Target: addiction module antidote protein

Target sequence: MTSKETFSRYDSADYLKSEQDIVAYLEAVIEEGGDDPVYIAQALGVVARAHNMSQLARDTGMSREGLYKALSEDGNPSFATIVKVAHALGLRLGFKPAA

Starting binder sequence: MSEKDRKLLDKLLDRADKTFAEIDRELAAAGIPPMSKYHKLDVRAPIRAMVAHKGPKGLTDEQMKQKVKDLLDVVMASERAKIQ

This is the structural model for those sequences.
Amino acid sequence: MTSKETFSRYDSADYLKSEQDIVAYLEAVIEEGGDDPVYIAQALGVVARAHNMSQLARDTGMSREGLYKALSEDGNPSFATIVKVAHALGLRLGFKPAA
Amino acid sequence: MSEKDRKLLDKLLDRADKTFAEIDRELAAAGIPPMSKYHKLDVRAPIRAMVAHKGPKGLTDEQMKQKVKDLLDVVMASERAKIQ
């Protein structure tokens, strides 16, 4: 059992129910870790697992196993995958000036 | 985020960082690598998000402090399990 798996499930169901919750979490991820692609992908994995992995897999056109692996700490998802996941979660990607 | 909420957040994140330092010291004594940067961020980000959302969730400062304490207790127990 990895500490990552145990940690990722501590209280996320209460935390990631609405689109507003998801945005707040992802904004917090960026505030804490910046634009680190590994961390961003892992954060999307946390969100995906907190919702409905089967539904998200269908919406993105990926197998459940493939989606799980892409969003794991060892995954290297394509940008297309990130966009598909964001859209399936009801989100739209945007850009802000770096400070 | 209000100035009051920012002060609460800083206090809770400081508590988390102190917990990480204690864990890392115990792991080092056992010859085990420290918590990774990503594990520490995985603890800090939920704390930040909870404070940002405490108003909409109807959470008091005391409830937030308890939720963070419970989280850090779980993290501590999980990392200490690697030693045994």

All structures and effects described here are computed predictions, and none has been checked by experiment.

## Design 1: L41→F

With L41→F, the modelled interaction gets much weaker. In the starting binder, L41 of helix 2 rests against the target's E32, G33 and Y39, with a backbone hydrogen bond to Y39. The variant cannot be placed reliably on the target. A rigid phenyl ring may fit this spot poorly, but there are no new contacts to confirm that. The starting sequence remains the working design.

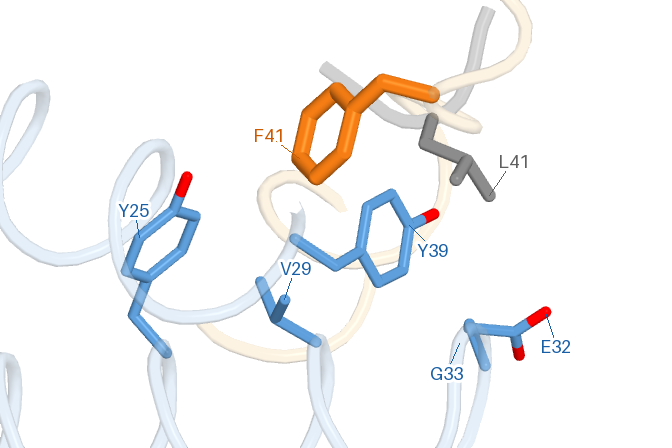
L41→F near target E32, G33 and Y39, with the old side chain gray, the new one orange and target residues blue. These views use one predicted model apiece and draw its polar contacts as dashes; the description keeps to bonds found in a majority of the models.

## Design 2: H39→L + M50→P + L71→I

H39→L + M50→P + L71→I weakens the modelled interaction sharply. Binder H39 only grazes target F7, while M50 contacts target Y15 and L71, in helix 3, contacts target Y10. No dependable binding mode emerges afterward. Proline lacks the backbone NH that a helix relies on, so P50 is a plausible cause, though the swaps are not tested apart.

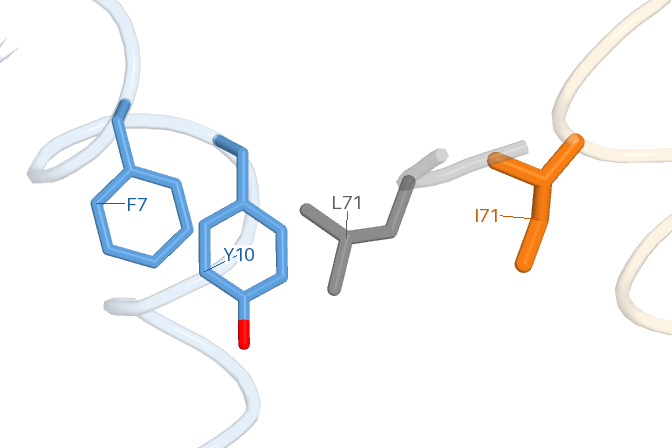
L71→I near target F7 and Y10, with the variant overlaid on the earlier pose.

## Design 3: R44→Q

R44→Q leaves the modelled interaction much weaker. Binder R44, in helix 2, lies against target E32 and forms a salt bridge with it, whereas the glutamine variant has no well-defined position on the target. Glutamine is shorter and uncharged, which suggests that the charge pairing matters.

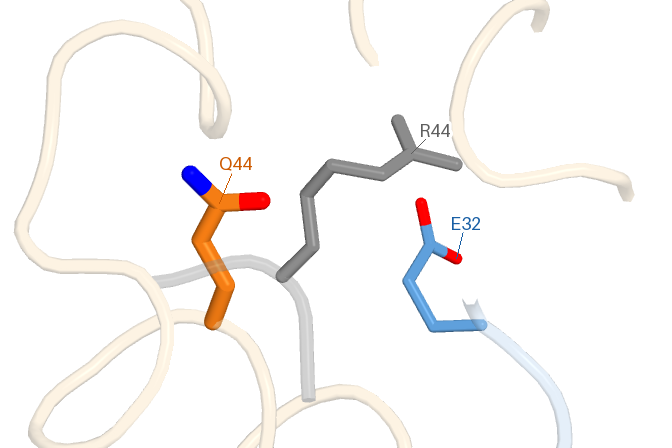
R44→Q beside target E32.

## Design 4: L13→I + A45→L + S78→G

After L13→I + A45→L + S78→G, the modelled interaction is far weaker. Binder L13 (helix 1) and S78 (helix 3) merely brush target E32 and T6, respectively, but A45 sits directly against target A28 and V29. The variant's placement is uncertain. Leucine may crowd the space that alanine fills, and glycine may loosen helix 3.

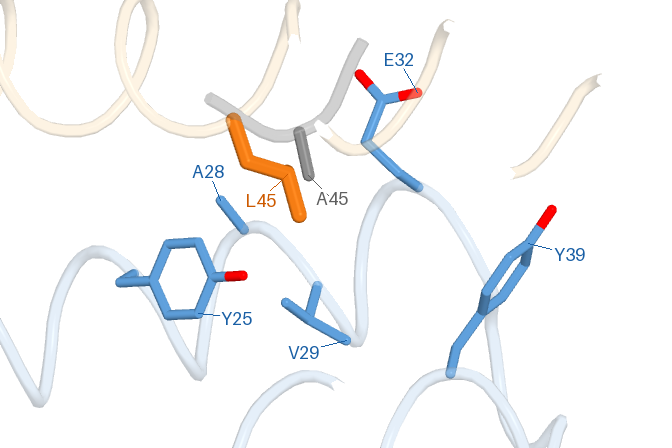
A45→L among target Y25, A28, V29, E32 and Y39.

## Design 5: A45→N + R48→M

The pair A45→N + R48→M greatly weakens the modelled interaction. Binder R48 runs along target A28, E31 and E32 and makes a salt bridge to E32. Methionine keeps a long side chain but drops the charge, while asparagine brings a polar group to the nonpolar contact at 45. Either could explain why no credible complex is predicted.

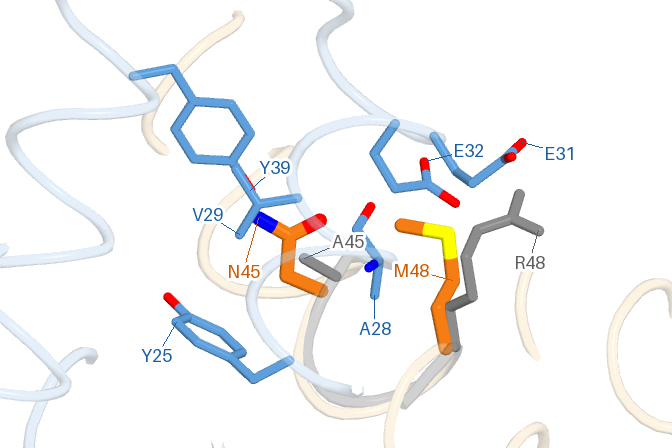
A45→N + R48→M near target A28, V29, E31 and E32, with the variant overlaid on the earlier pose.

## Design 6: R48→E

With R48→E alone, the modelled interaction again gets much weaker. The variant finds no reliable placement. A negative side chain replaces the one that pairs with target E32, close to target E31 as well, so attraction probably turns into repulsion.

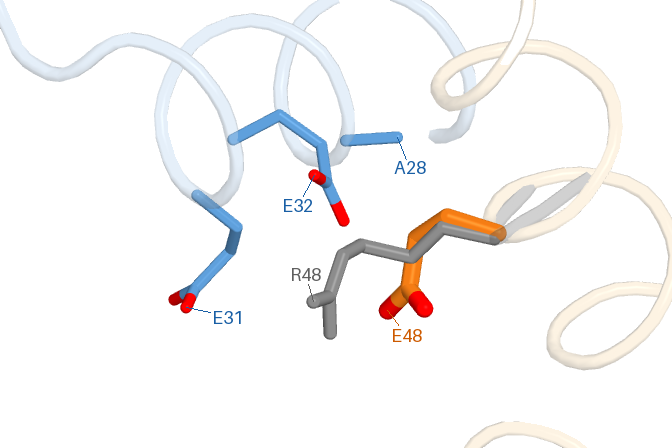
R48→E near target A28, E31 and E32, with the variant overlaid on the earlier pose.

## Design 7: R48→A + A49→F

R48→A + A49→F makes the modelled interaction weaker. Alanine at 48 cannot form the salt bridge to target E32, and phenylalanine adds bulk where binder A49 meets target Y25. How the variant would sit is unresolved, and the two effects cannot be separated.

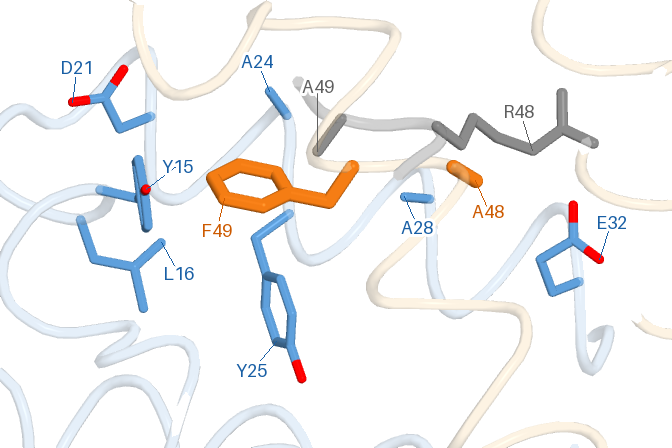
R48→A + A49→F near target A24, Y25, A28 and E32.

## Design 8: D42→Y + V75→F + E79→N

The modelled interaction is essentially unchanged by D42→Y + V75→F + E79→N. Binder D42 contacts target F7; in a shifted pose, Y42 instead meets target Q42 and V46 and hydrogen-bonds to Q42. In helix 3, F75 gains side-by-side contact and a backbone hydrogen bond with target Y10, while position 79 stays out of the interface.

Binder L41, A49 and K67 also pick up target V29, A24 and D14, respectively. The added contacts bring no net gain, and the starting sequence stays the working design.

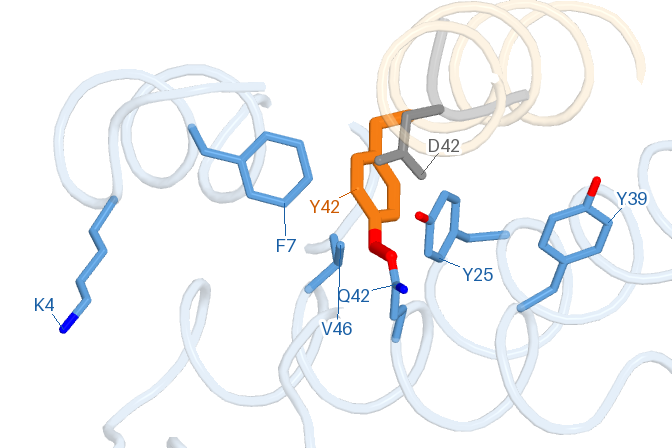
D42→Y among target F7, Y25, Y39, Q42 and V46.

## Design 9: P46→A

With P46→A, the modelled interaction gets much stronger. Binder P46, within helix 2, lies against target Y10 and Y25, whereas alanine only skims target Y10 and S12. The binder shifts: its D42 hydrogen-bonds to target S12, V43 meets target Y10 and A49 reaches target A24. Binder R48 loses its close packing with target E32, and M50 leaves target Y15.

Since alanine itself touches so little, the gain probably comes from a more regular helix that seats its neighbours better. This becomes the working design.

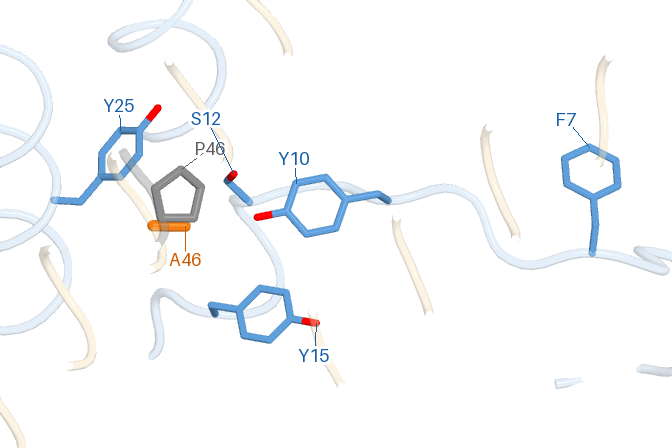
P46→A near target Y10, S12, Y15 and Y25.

## Design 10: L13→E + L41→V + D42→E

L13→E + L41→V + D42→E produces a far weaker modelled interaction. In the working design, L41 contacts target E32 and Y39, D42 hydrogen-bonds to target S12 and Y25, and L13 is at the fringe of target E32. The variant has no trustworthy placement. Valine's shorter reach, glutamate's extra length at 42 and a new negative charge near target E32 could all contribute.

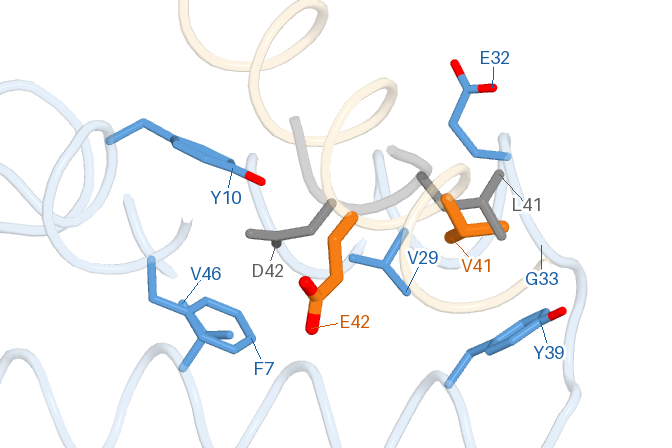
L41→V + D42→E near target Y10, V29, E32 and Y39.

## Design 11: A46→R

The modelled interaction weakens greatly with A46→R. Arginine reaches target Y25, which alanine does not, but binder H53 loses its hydrogen bond to the backbone of target Q20, and binder S78 loses contact with target R9. A long, charged side chain here seems to disturb the fit elsewhere.

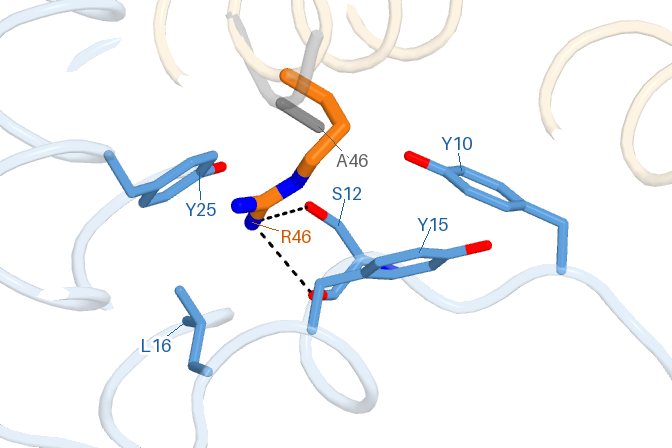
A46→R among target Y10, S12, Y15 and Y25.

## Design 12: Y38→L + V43→A

Y38→L + V43→A gives a weaker modelled interaction. Binder Y38, in helix 2, hydrogen-bonds to target D36 and lies against target D36, V38 and Y39. Leucine, with no hydroxyl, contacts only target Y39 and Q42. Shortening binder V43 also reduces its contact with target Y10 to a graze. A new backbone hydrogen bond between binder D42 and target Y39 apparently does not compensate.

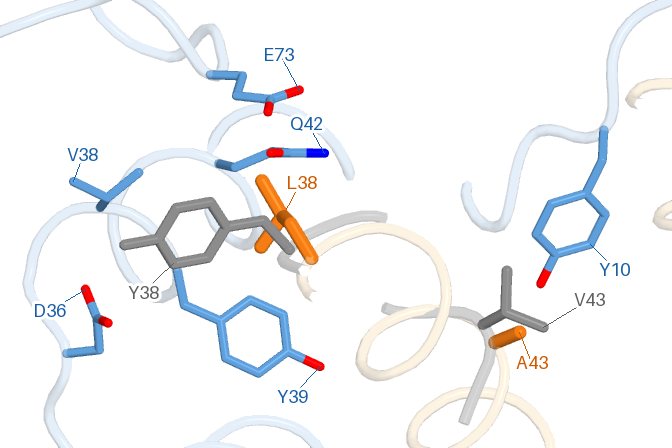
Y38→L + V43→A near target Y10, D36, V38, Y39 and Q42.

## Design 13: D42→G + S78→A

Under D42→G + S78→A, the modelled interaction becomes much weaker. Glycine gives up the hydrogen bonds to target S12 and Y25, making only a backbone one to target Y39. Alanine loses the contact of binder S78 with target R9 and its hydrogen bond to the backbone of target Y10.

The pose moves, gaining contacts with target E73 and, through binder M50, Y15, but losing others made by binder V43, H53 and L71. Lost hydrogen bonds and a more flexible helix are both possible causes.

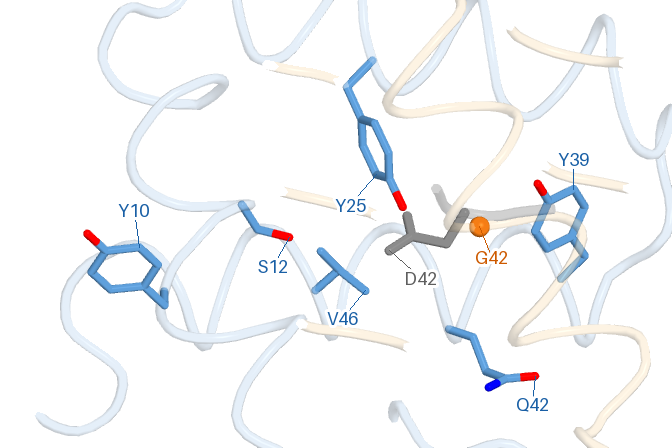
D42→G near target S12, Y25, Y39 and Q42.

## Design 14: L41→W + H53→R

With L41→W + H53→R, the modelled interaction gets stronger. Tryptophan keeps leucine's contacts with target E32 and Y39 and extends to target G33 and D36, so a large ring can be accommodated at 41. Arginine at 53, in helix 2, stays against target Q20 and A24 and replaces histidine's hydrogen bonds to target Q20 and D21 with a salt bridge to D21. Broader packing, charge pairing or both may be responsible. Both swaps enter the working design.

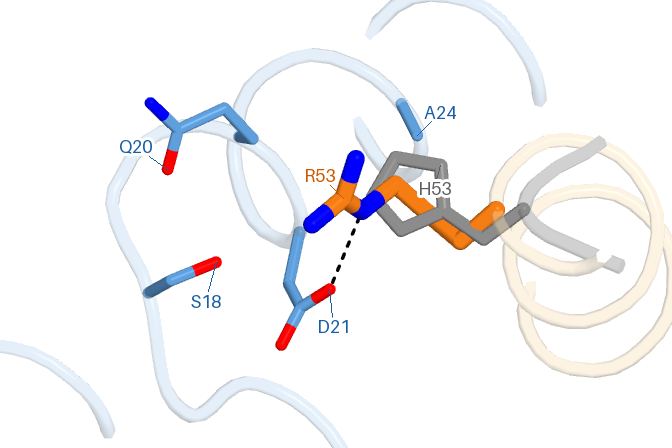
H53→R near target S18, Q20, D21 and A24.

## Design 15: D42→L

D42→L weakens the modelled interaction. Leucine cannot make aspartate's hydrogen bonds to target S12 and Y25, and it contacts only target A43. Binder H39 and A46 gain target Y10 and Y15, respectively, but W41 loses target D36, L71 loses target Y15, and S78 loses its bond to target Y10. In this setting, leucine seems to bury too little surface to repay the polar contacts it removes.

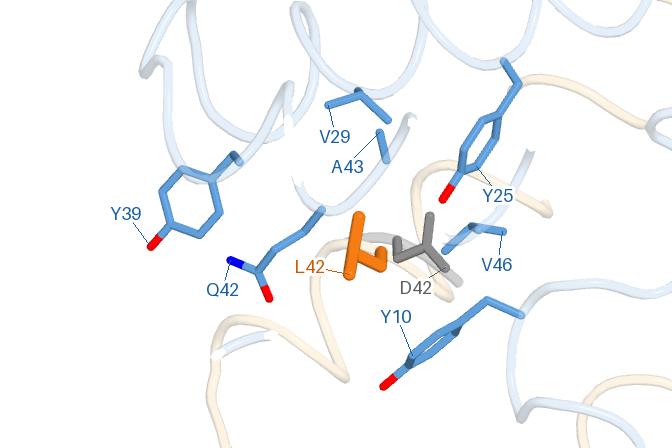
D42→L among target Y25, V29, Y39, Q42 and A43.

## Design 16: W41→L + D42→L + K65→E

The combination W41→L + D42→L + K65→E strengthens the modelled interaction. The pose shifts, and L42 now nestles among target V29, Y39, Q42 and A43. Binder L41 holds target E32 and Y39, though without tryptophan's wider reach or the backbone hydrogen bond. Binder A46 and M50 gain target Y15, H39 and V43 leave target Y10, and Y38 trades packing against target D36 for Q42.

Since D42→L alone is unfavorable, the smaller neighbour at 41 may be what lets leucine settle in. Position 65, in helix 3, has no lasting target contact, but an indirect effect is possible. All three swaps carry forward into the working design.

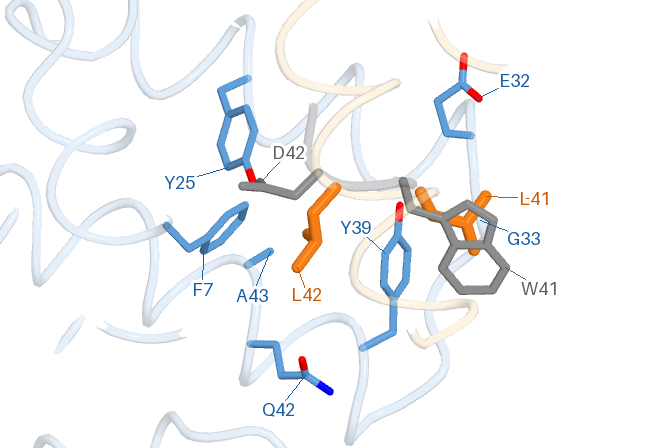
W41→L + D42→L near target E32, Y39, Q42 and A43.

## Design 17: S78→D

S78→D leaves the modelled interaction about where it was. Binder S78 has no persistent target contact in the current pose, and aspartate adds a salt bridge to target R9. Solvent may offset much of the benefit of a peripheral charge pair like this. The swap is not kept.

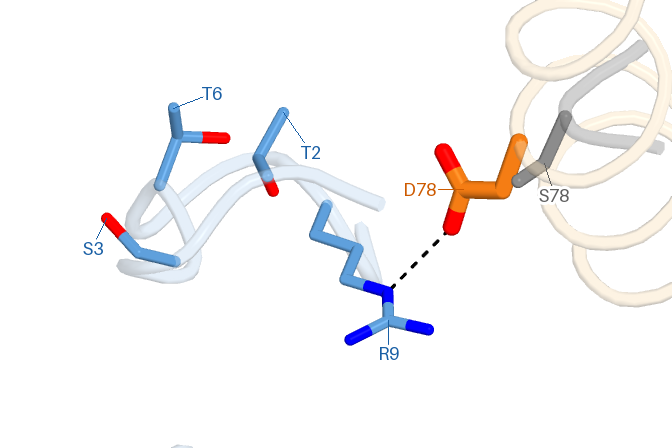
S78→D near target T2, S3, T6 and R9.

## Design 18: L42→F + R53→H + K82→Q

With L42→F + R53→H + K82→Q, the modelled interaction gets far weaker. Phenylalanine retains target V29, Q42 and A43 but loses target Y39. Histidine stays against target Q20 and A24 without the salt bridge to D21, and binder position 82 remains clear of the target.

Binder Y38 gains target E73 but loses its hydrogen bond to target D36, while R48 and K57 loosen their hold on target E32 and D14, respectively. The interface frays at both ends of helix 2, and no single swap can be blamed.

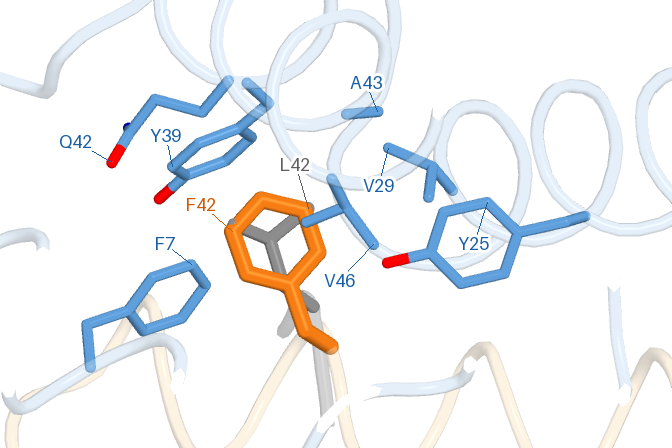
L42→F among target V29, Y39, Q42 and A43.

## Design 19: V43→A + A45→N

V43→A + A45→N makes the modelled interaction much weaker. Binder position 43 has no stable target contact before or after. N45 keeps target A28 and V29, adds target Y25 and hydrogen-bonds to target Y39, and binder R48 gains a salt bridge to target E31. However, binder L41 and R44 both stop lying against target E32. The larger asparagine may wedge that part of the helix away, although it is not tested alone.

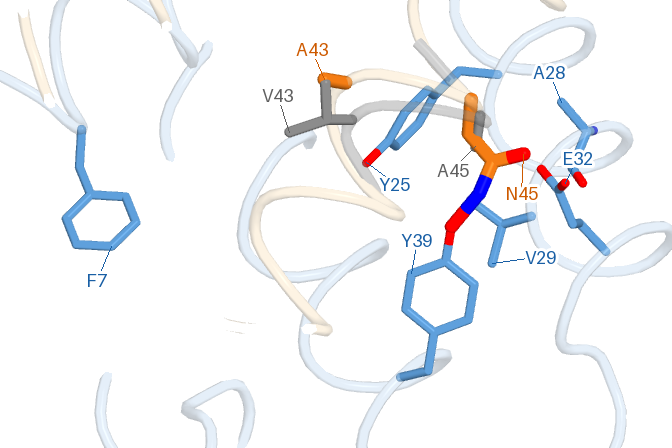
V43→A + A45→N near target Y25, A28, V29, E32 and Y39.

## What the predictions favor

The best design overall is design 16, which differs from the start by D42→L + P46→A + H53→R + K65→E. Its modelled interaction is much stronger, and its interface is predicted with confidence.

Final binder sequence: MSEKDRKLLDKLLDRADKTFAEIDRELAAAGIPPMSKYHKLLVRAAIRAMVARKGPKGLTDEQMEQKVKDLLDVVMASERAKIQ

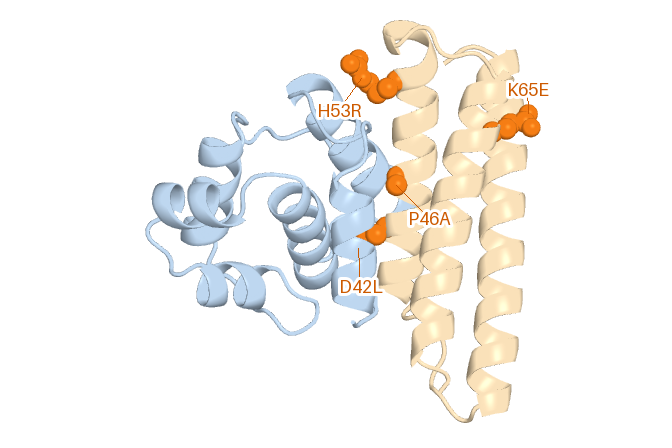
The whole final complex, with the target pale blue, the binder pale orange and side chains that differ from the start as orange spheres.

The predictions favor a binder whose helix 2 carries the interface, with small side chains at its centre. Binder A45 faces target A28 and V29, A46 faces target Y15, and A49 faces target A24 and Y25. Alanine at 46 is the clearest single gain, outperforming both proline and arginine. Every design that enlarges 45 or 49 fares worse, though always alongside other swaps.

Around this centre, positive side chains are favored opposite the target's acidic residues. Binder R44 and R48 pair with target E32, R53 and K57 with target D21, and K67 with target D14. Neutralizing 44 or reversing the charge at 48 is strongly disfavored.

Nonpolar contacts complete the predicted interface. Binder Y38 covers target V38, Y39 and Q42 while hydrogen-bonding to D36, and M50 meets target Y15. Binder L41 lies against target E32 and Y39, and L42 against target V29, Y39, Q42 and A43. These two positions are best chosen together, since leucine at 42 is favored in the design with L41 and E65 but not in the one with W41 and K65.

The predictions argue against proline inside helix 2, bulk at its centre and phenylalanine at 41. An added contact is not enough by itself, as several designs gain one while the modelled interaction stays level or weakens.